Editing a nanobody against a FimD/PapC C-terminal domain

An arginine, long and positively charged, is the most distinctive residue of the target surface discussed here. It sits on a strand of a FimD/PapC C-terminal domain-containing protein from Gammaproteobacteria, and the binder was a 126-residue nanobody. All structures and binding changes below were predicted by computation, and none was observed in an experiment.

Target sequence: QKFDLFNKAIGYAKLDTRKGYQIIGVIRLADGSHPPLGISVKDETSHKELGLVADGGFVYLNGIQDDNKLALRWGDKSCFIQPPNSSNLTTGTAILPCISQN

Starting nanobody: QVQLQESGGGLVMTGGSLRLSCAVSGRTVSSLNVAWFRQAPGKEREFVSGMLWSSGSTYSADSVKDRFTISRDKTKNTVYLQMNSLKPEDTAVYYCAASRFRLEVVTPYPEFYQYWGQGTQVTVSS

Here is the predicted structure of the unmutated complex.
Amino acid sequence: QKFDLFNKAIGYAKLDTRKGYQIIGVIRLADGSHPPLGISVKDETSHKELGLVADGGFVYLNGIQDDNKLALRWGDKSCFIQPPNSSNLTTGTAILPCISQN
Amino acid sequence: QVQLQESGGGLVMTGGSLRLSCAVSGRTVSSLNVAWFRQAPGKEREFVSGMLWSSGSTYSADSVKDRFTISRDKTKNTVYLQMNSLKPEDTAVYYCAASRFRLEVVTPYPEFYQYWGQGTQVTVSS
């Protein structure tokens, strides 16, 4: 089965065609701070960038799958976000705890 | 699963004392960071005091830091909040909450806590 360049278009080359979901959030570290402006938010496994940190720690994340673990890295620091499951999304801006792993 | 049960609430006169207990049960309870929050009628939930499992470090809100002390008994898997010099404005439902996250500091932000108790009422009368 030629998974199908058929969906062709754009390299839906994968078996899993779920589109992912979106989160508008504010990223927050345990001390109340946030990652710097412009830091990439990436899926840890695929390394795909799902969004960029805006001023104040705001982020628009697009293409999230329920099994994603999101990573942010800057300087010698890093933190990780477990996004809420698609079944637990609320309207509005979510607070996204980002857990440091130094 | 982790369960939290508060106890020790009640009615007390201004200037009195109470000790709240949070019993932690379930799997893997020995590594949880625990905090107390409270919610008065018509107000938002606010952080009171918390403790890191790893270091035993504590942090309390400025409004209570000279009157409330958080402590733990590791053998009983129980966290306590000693509340002294109680004031009417301390009247609230008090919740214990626990975090599985590996935290470097006590965090006052509720989004970092995955487990919550049912709450215990504290009423401070004139």

Numbering runs sequentially along each chain, with no antibody scheme. Each design was built on the best one so far, called the reference, and compared with it. The starting nanobody was the first reference. It could not be placed reliably on the target, so its residues had no known contacts.

The first design was V105I+T107I+F112Y, all in CDR3, at positions with no established partners. The predicted effect was negative, and the binding mode remained uncertain. The edits enlarged a valine, traded a threonine's hydroxyl for hydrocarbon and added a hydroxyl to an aromatic ring, but their effects could not be separated.

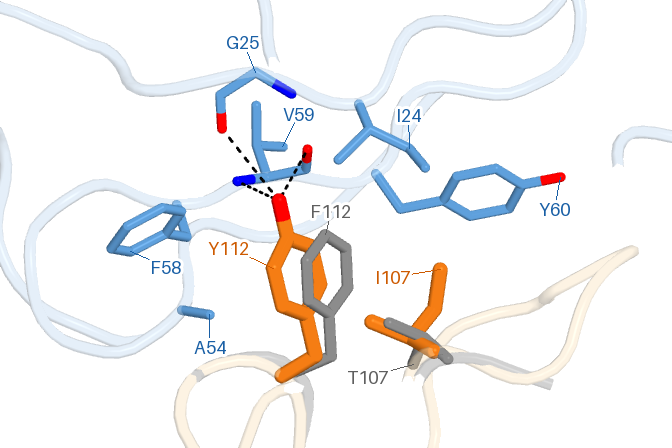
F112Y and T107I, with the old binder laid onto the new pose near target Ile24, Phe58 and Tyr60; in the close-ups, old side chains are gray, new ones orange and target residues blue. In every panel, a dashed line is a polar contact in that particular model; the text follows the consensus of the predictions, so the two can differ.

F112V, again on the starting sequence, replaced a CDR3 phenylalanine whose partners were unknown. It was predicted to diminish binding. No dependable pose emerged, though valine offers much less surface than an aromatic ring, which may have mattered.

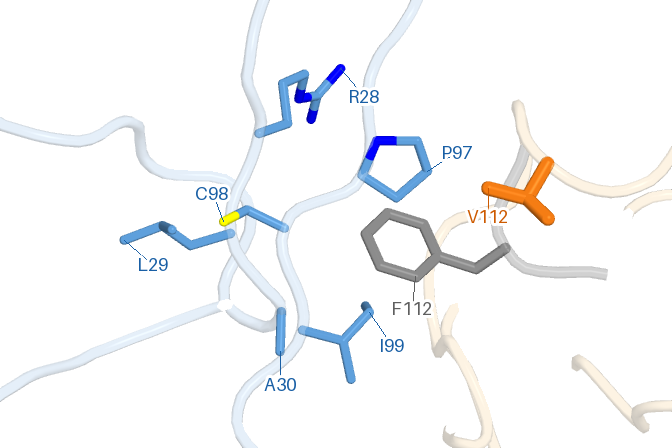
F112V with target Arg28, Leu29, Ala30, Pro97 and Ile99.

F101L+E104D+V105G shortened three CDR3 side chains, none with an assigned contact. The result was a predicted loss. The complex stayed unresolved, and either the reduced hydrophobic surface or the flexibility of glycine could have contributed.

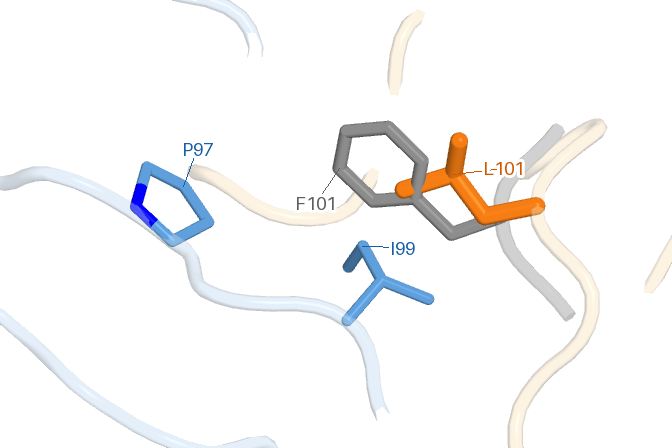
F101L with target Pro97 and Ile99.

Y109N exchanged a CDR3 tyrosine, also without known partners, for a small amide. Its predicted effect was negative. Asparagine can form hydrogen bonds but lacks the broad face of a ring; without a trustworthy pose, that explanation remained a guess.

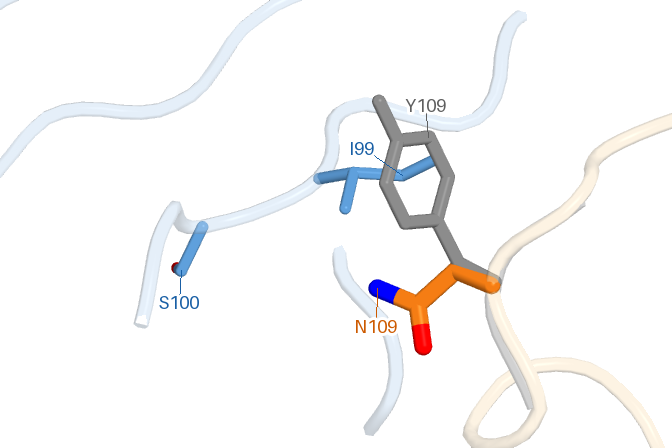
Y109N, with the old binder laid onto the new pose, near target Ile99 and Ser100.

E104L+V105Y removed a negative charge from CDR3 and put a ring next door, where the old residues had no defined contacts. The pair was predicted to diminish binding. Making this stretch more hydrophobic and bulky did not settle the nanobody onto any site.

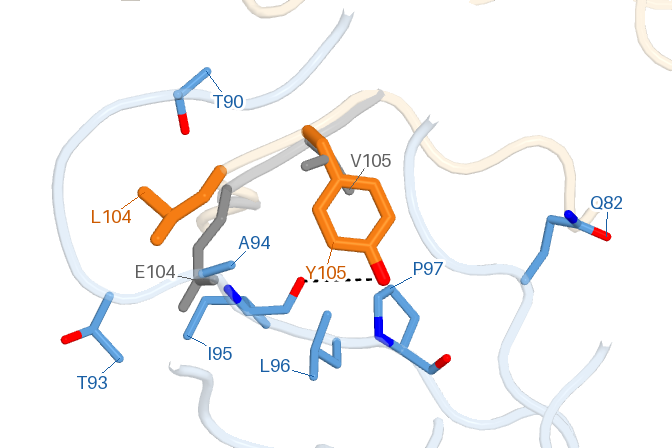
V105Y and E104L, with the old binder laid onto the new pose, near target Gln82, Ile95 and Pro97.

F101L was then tried alone, with the partners of binder Phe101 still unknown. It brought a predicted loss, and the placement remained unclear. Leucine keeps the hydrophobic character but gives up the flat ring, suggesting that shape or size counted here.

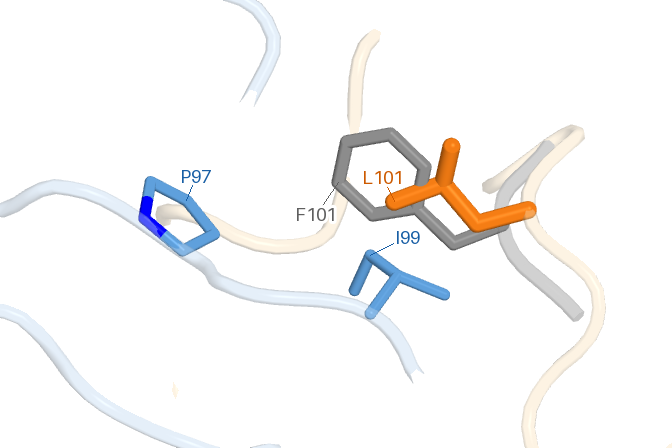
F101L on its own, with target Pro97 and Ile99.

L103V+P108I changed a leucine and a proline in CDR3, neither with a known contact. The predicted effect was negative, so the starting sequence remained the reference. Proline restricts the backbone and its removal may have loosened the loop, but there was no reliable structure to check this against.

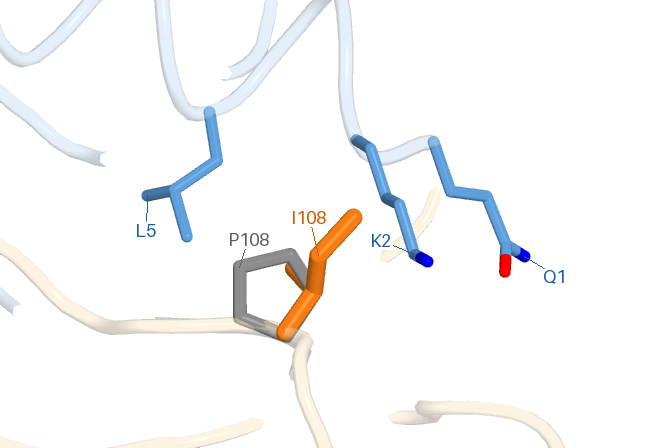
P108I, with the old binder laid onto the new pose, near target Gln1, Lys2 and Leu5.

F101Y+E104D added a hydroxyl to one CDR3 residue and shortened the acid at another, both so far without defined partners. This was a predicted gain, and the design became the reference. The nanobody now had a credible pose, with its Tyr101 against target Ile99 and its Asp104 hydrogen-bonded to target Asn102. Tyrosine retains a ring for packing, while aspartate holds its charge on a shorter, less mobile arm. Either could have helped, and neither was tested alone.

The pose also showed the rest of CDR3. Binder Glu111 formed a salt bridge with target Arg28, binder Tyr109 lay against that same arginine, and binder Phe112 covered a largely hydrophobic patch beside it.

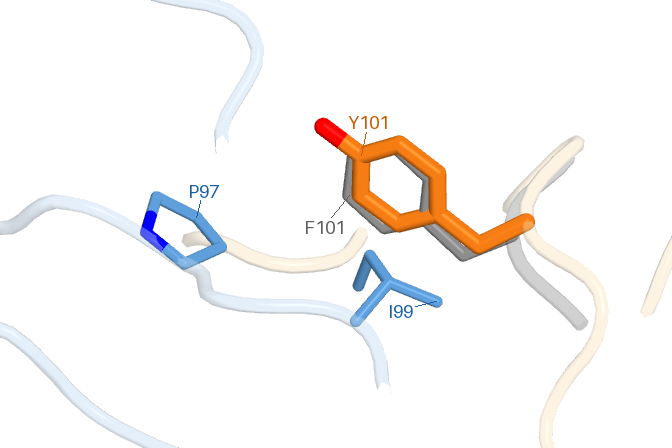
F101Y with target Pro97 and Ile99.

Q114N shortened a CDR3 glutamine that made no lasting contact with the target. Predicted binding was essentially unchanged, and the edit was not kept. The asparagine found no steady partner either, as one might expect for a conservative swap outside the contact surface.

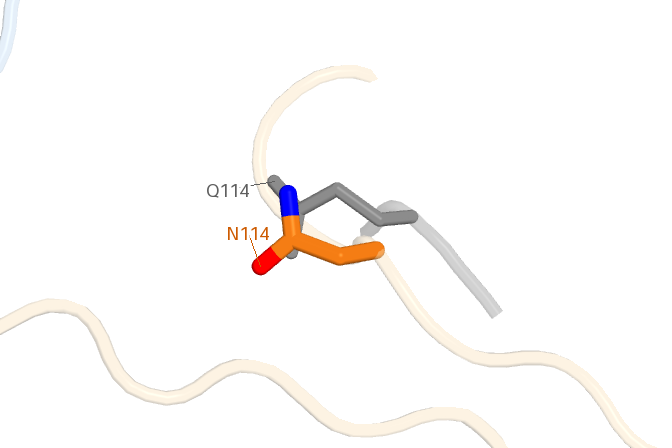
Q114N, with no target residue close enough to be drawn.

Y101F+R102Q+Y109F removed two hydroxyls and a positive charge. In the reference, binder Tyr101 rested on target Ile99, binder Arg102 grazed target Ile99, Ser100 and Gln101, and binder Tyr109 lay against target Arg28 and Gly32. The predicted effect was strongly negative, and the pose became uncertain. Both rings survived, so aromatic character alone was apparently insufficient, although the cause could equally have been the missing arginine.

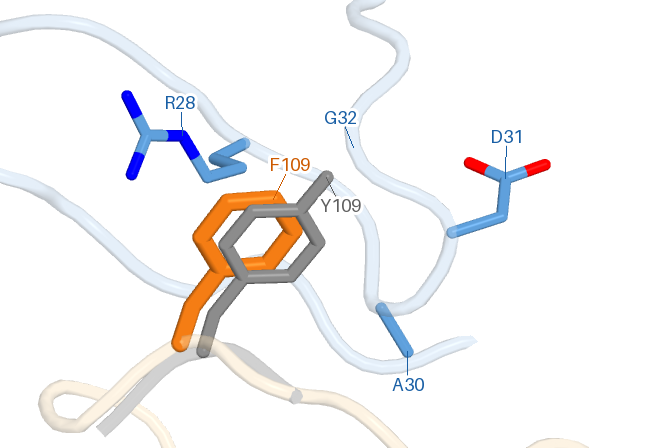
Y109F with target Arg28, Ala30, Asp31 and Gly32.

L103N+E111M made one position polar and another nonpolar. Binder Leu103 had only brushed target Ala30 and Ile99, whereas binder Glu111 paired with target Arg28 and packed against Ile95. A large predicted loss followed, with no dependable pose. Methionine is long and flexible but cannot form a salt bridge, making it the likelier cause, though the asparagine may have shared in the damage.

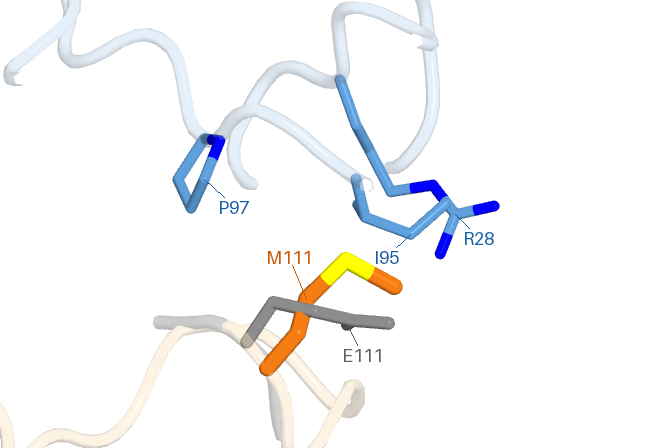
E111M, with the variant laid onto the earlier design's pose, beside target Arg28, Ile95 and Pro97.

Y101S kept a hydroxyl but removed the ring that had rested on target Ile99. This single edit was predicted to diminish binding sharply, and the nanobody no longer had a clear placement. Serine is probably too small to cover the isoleucine. Together with the earlier leucine result, this pointed to a need for an aromatic ring at binder position 101.

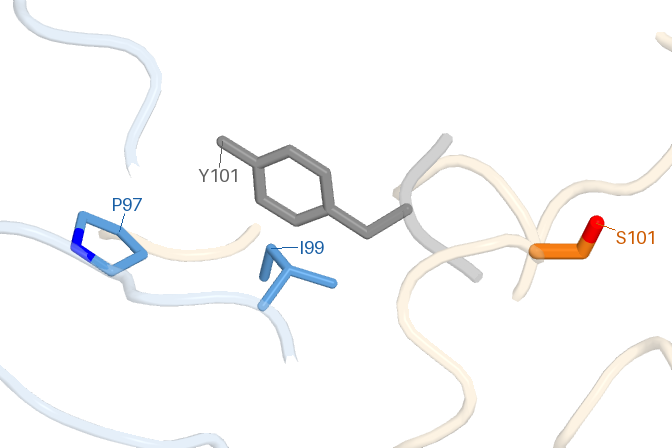
Y101S, with the variant laid onto the earlier design's pose, beside target Pro97 and Ile99.

R102D+L103G+F112Y altered two binder residues that only skimmed the target around Ile99, along with Phe112, which packed against target Arg28, Leu29, Ala30, Pro97 and Ile99. The predicted loss was large, and no reliable pose remained. A hydroxyl could be costly to bury in that patch, but the charge reversal and the flexible glycine were also plausible causes.

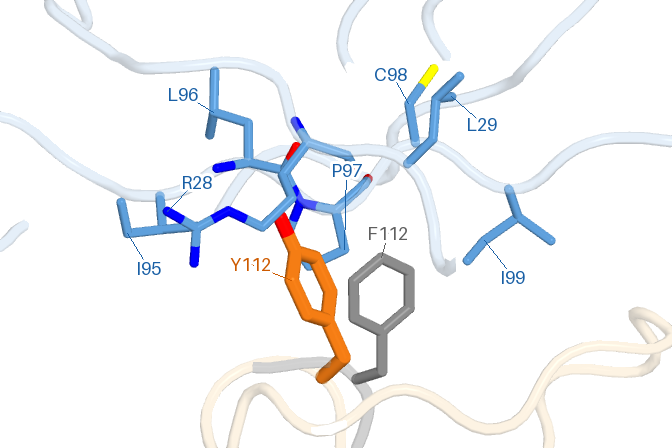
F112Y, with the variant laid onto the earlier design's pose, among target Arg28, Leu29, Ile95, Pro97 and Ile99.

N33D put a negative charge in CDR1, on a residue that had no steady contact with the target. It was predicted to boost binding greatly and was carried into the new reference. Asp33 made no steady target contact either, but binder Tyr101 now also packed against target Phe80. The aspartate may have helped position CDR3 from within the nanobody, although the contacts did not reveal how.

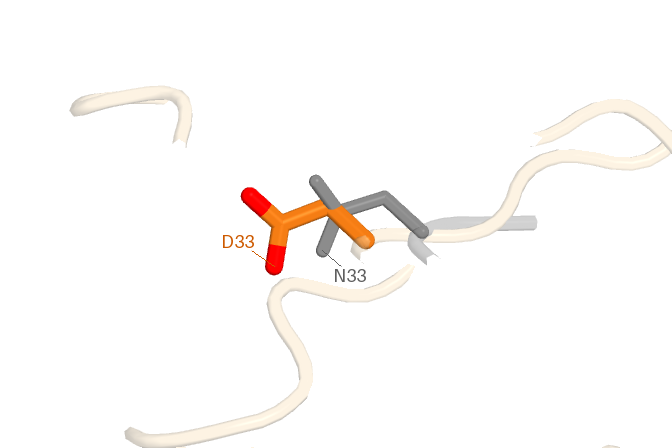
N33D, with no target residue close enough to be drawn.

E111V replaced the glutamate that formed the salt bridge with target Arg28 and, in this reference, packed against target Ile95 and Pro97. The predicted effect was strongly negative. Valine still touched both hydrophobic residues, but the salt bridge was gone, and binder Phe112 also lost its contact with Arg28. This was clear evidence that packing alone was inadequate here. The glutamate probably both complemented the arginine's charge and held it where the neighboring ring could reach it.

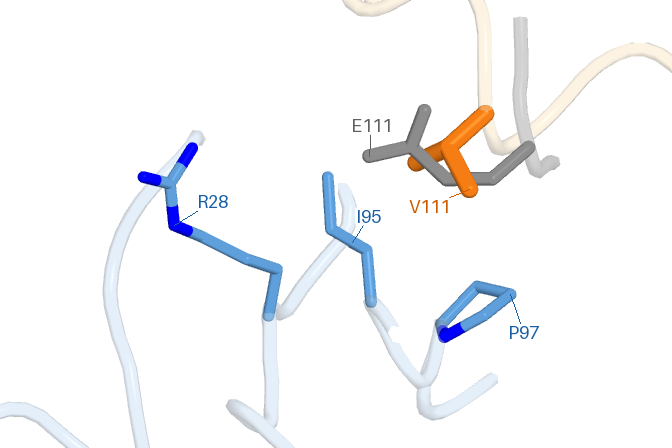
E111V with target Arg28, Ile95 and Pro97.

R102V+V105Y changed binder Arg102, which lightly touched target Ile99 and Ser100, and binder Val105, which sat against target Ala30. The outcome was a large predicted loss, with the pose no longer defined. Tyrosine may have been too bulky for the spot beside Ala30, or the arginine may have supported the loop in ways its slight target contacts did not show.

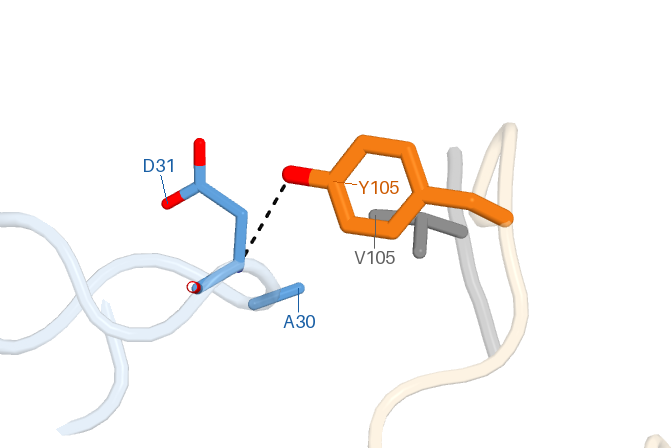
V105Y with target Ala30 and Asp31.

L103F+Y109H enlarged a leucine that just reached target Ile99 and replaced the tyrosine lying against target Arg28 and Gly32. The pair was predicted to diminish binding substantially, and the placement became unreliable. Histidine offers a smaller, more polar ring that may suit an arginine less well, while phenylalanine could have crowded the loop.

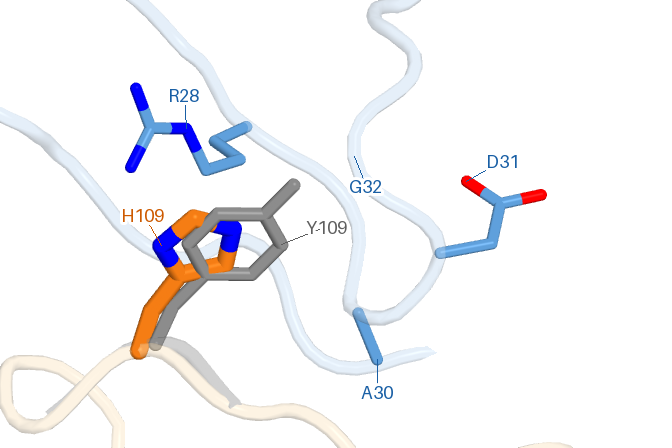
Y109H, with the variant laid onto the earlier design's pose, beside target Arg28, Ala30, Asp31 and Gly32.

L52R+S55D+Q114N introduced opposite charges in CDR2 and revisited the shorter amide in CDR3. None of the old residues touched the target consistently. The predicted effect was positive, and all three edits passed into the reference. The new side chains also lacked steady target contacts, though binder Val105 gained one with target Asp31. Since Q114N had been neutral in an earlier background, the CDR2 pair was the likelier source, perhaps by influencing how CDR3 sat. The contacts left the mechanism open.

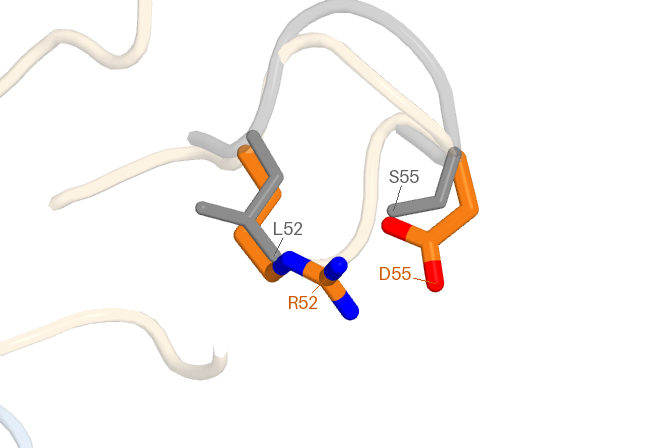
L52R and S55D, with no target residue close enough to be drawn.

Y109W+E111M changed two partners of target Arg28 together. Binder Tyr109 had packed against it and Gly32, and binder Glu111 had supplied the salt bridge while touching target Ile95 and Pro97. This gave a large predicted loss and left no convincing pose. Removing the charge fitted the other results at position 111, so tryptophan's own effect could not be judged.

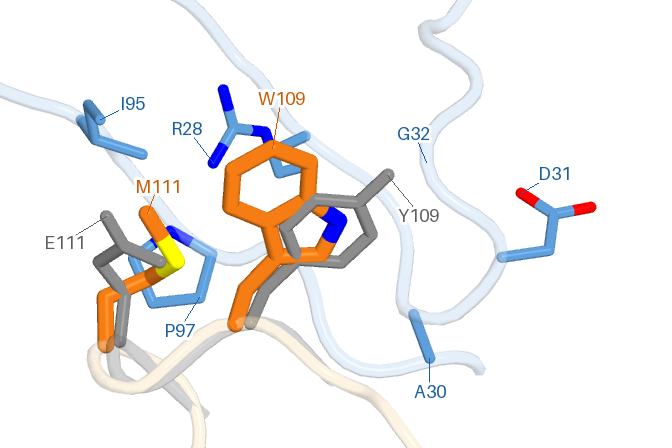
Y109W and E111M, with the variant laid onto the earlier design's pose, beside target Arg28, Gly32, Ile95 and Pro97.

The best design overall was therefore the one carrying N33D+L52R+S55D+F101Y+E104D+Q114N. It was predicted to bind far better than the start, and its modelled interface was well defined.

Final nanobody: QVQLQESGGGLVMTGGSLRLSCAVSGRTVSSLDVAWFRQAPGKEREFVSGMRWSDGSTYSADSVKDRFTISRDKTKNTVYLQMNSLKPEDTAVYYCAASRYRLDVVTPYPEFYNYWGQGTQVTVSS

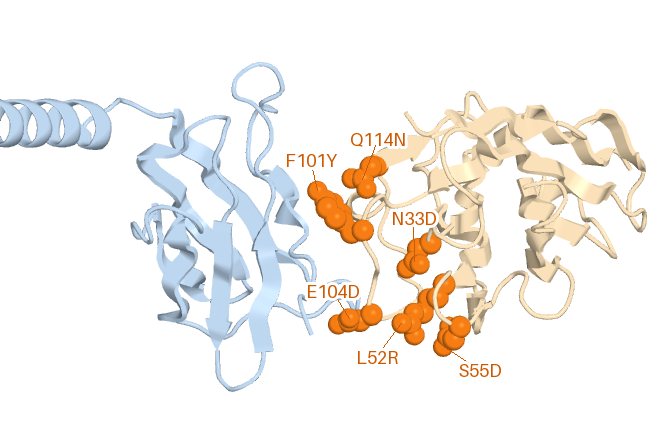
The whole final complex, with the target pale blue, the binder pale orange and the side chains that differ from the start as orange spheres.

For this target, the predictions favored a CDR3 that met Arg28 with both a negative charge and aromatic rings. Binder Glu111 supplied the salt bridge and packed against target Ile95 and Pro97. Binder Tyr109 lay against target Arg28 and Gly32, while binder Phe112 covered target Arg28, Leu29, Ala30, Pro97 and Ile99. Another ring, binder Tyr101, packed against target Phe80 and Ile99.

Smaller side chains completed the modelled interface. Binder Val105 touched target Ala30 and Asp31, binder Thr107 packed against Ala30 and hydrogen-bonded to its backbone, and binder Asp104 hydrogen-bonded to target Ser100 in the final pose. Outside the contact surface, the predictions favored Asp33 in the binder and, less certainly because they arrived in a group, Arg52 and Asp55.

The clearest things to avoid, by these predictions, were a nonpolar residue at binder position 111 and the loss of the ring at 101. Shrinking the rings at 109 or 112 was also unfavorable, though those single edits were tested only before a pose was established. Every design that replaced binder Arg102 or Leu103, or put tyrosine at 105 or 112, brought a predicted loss too, but always alongside other edits, so those remain grounds for caution rather than firm rules.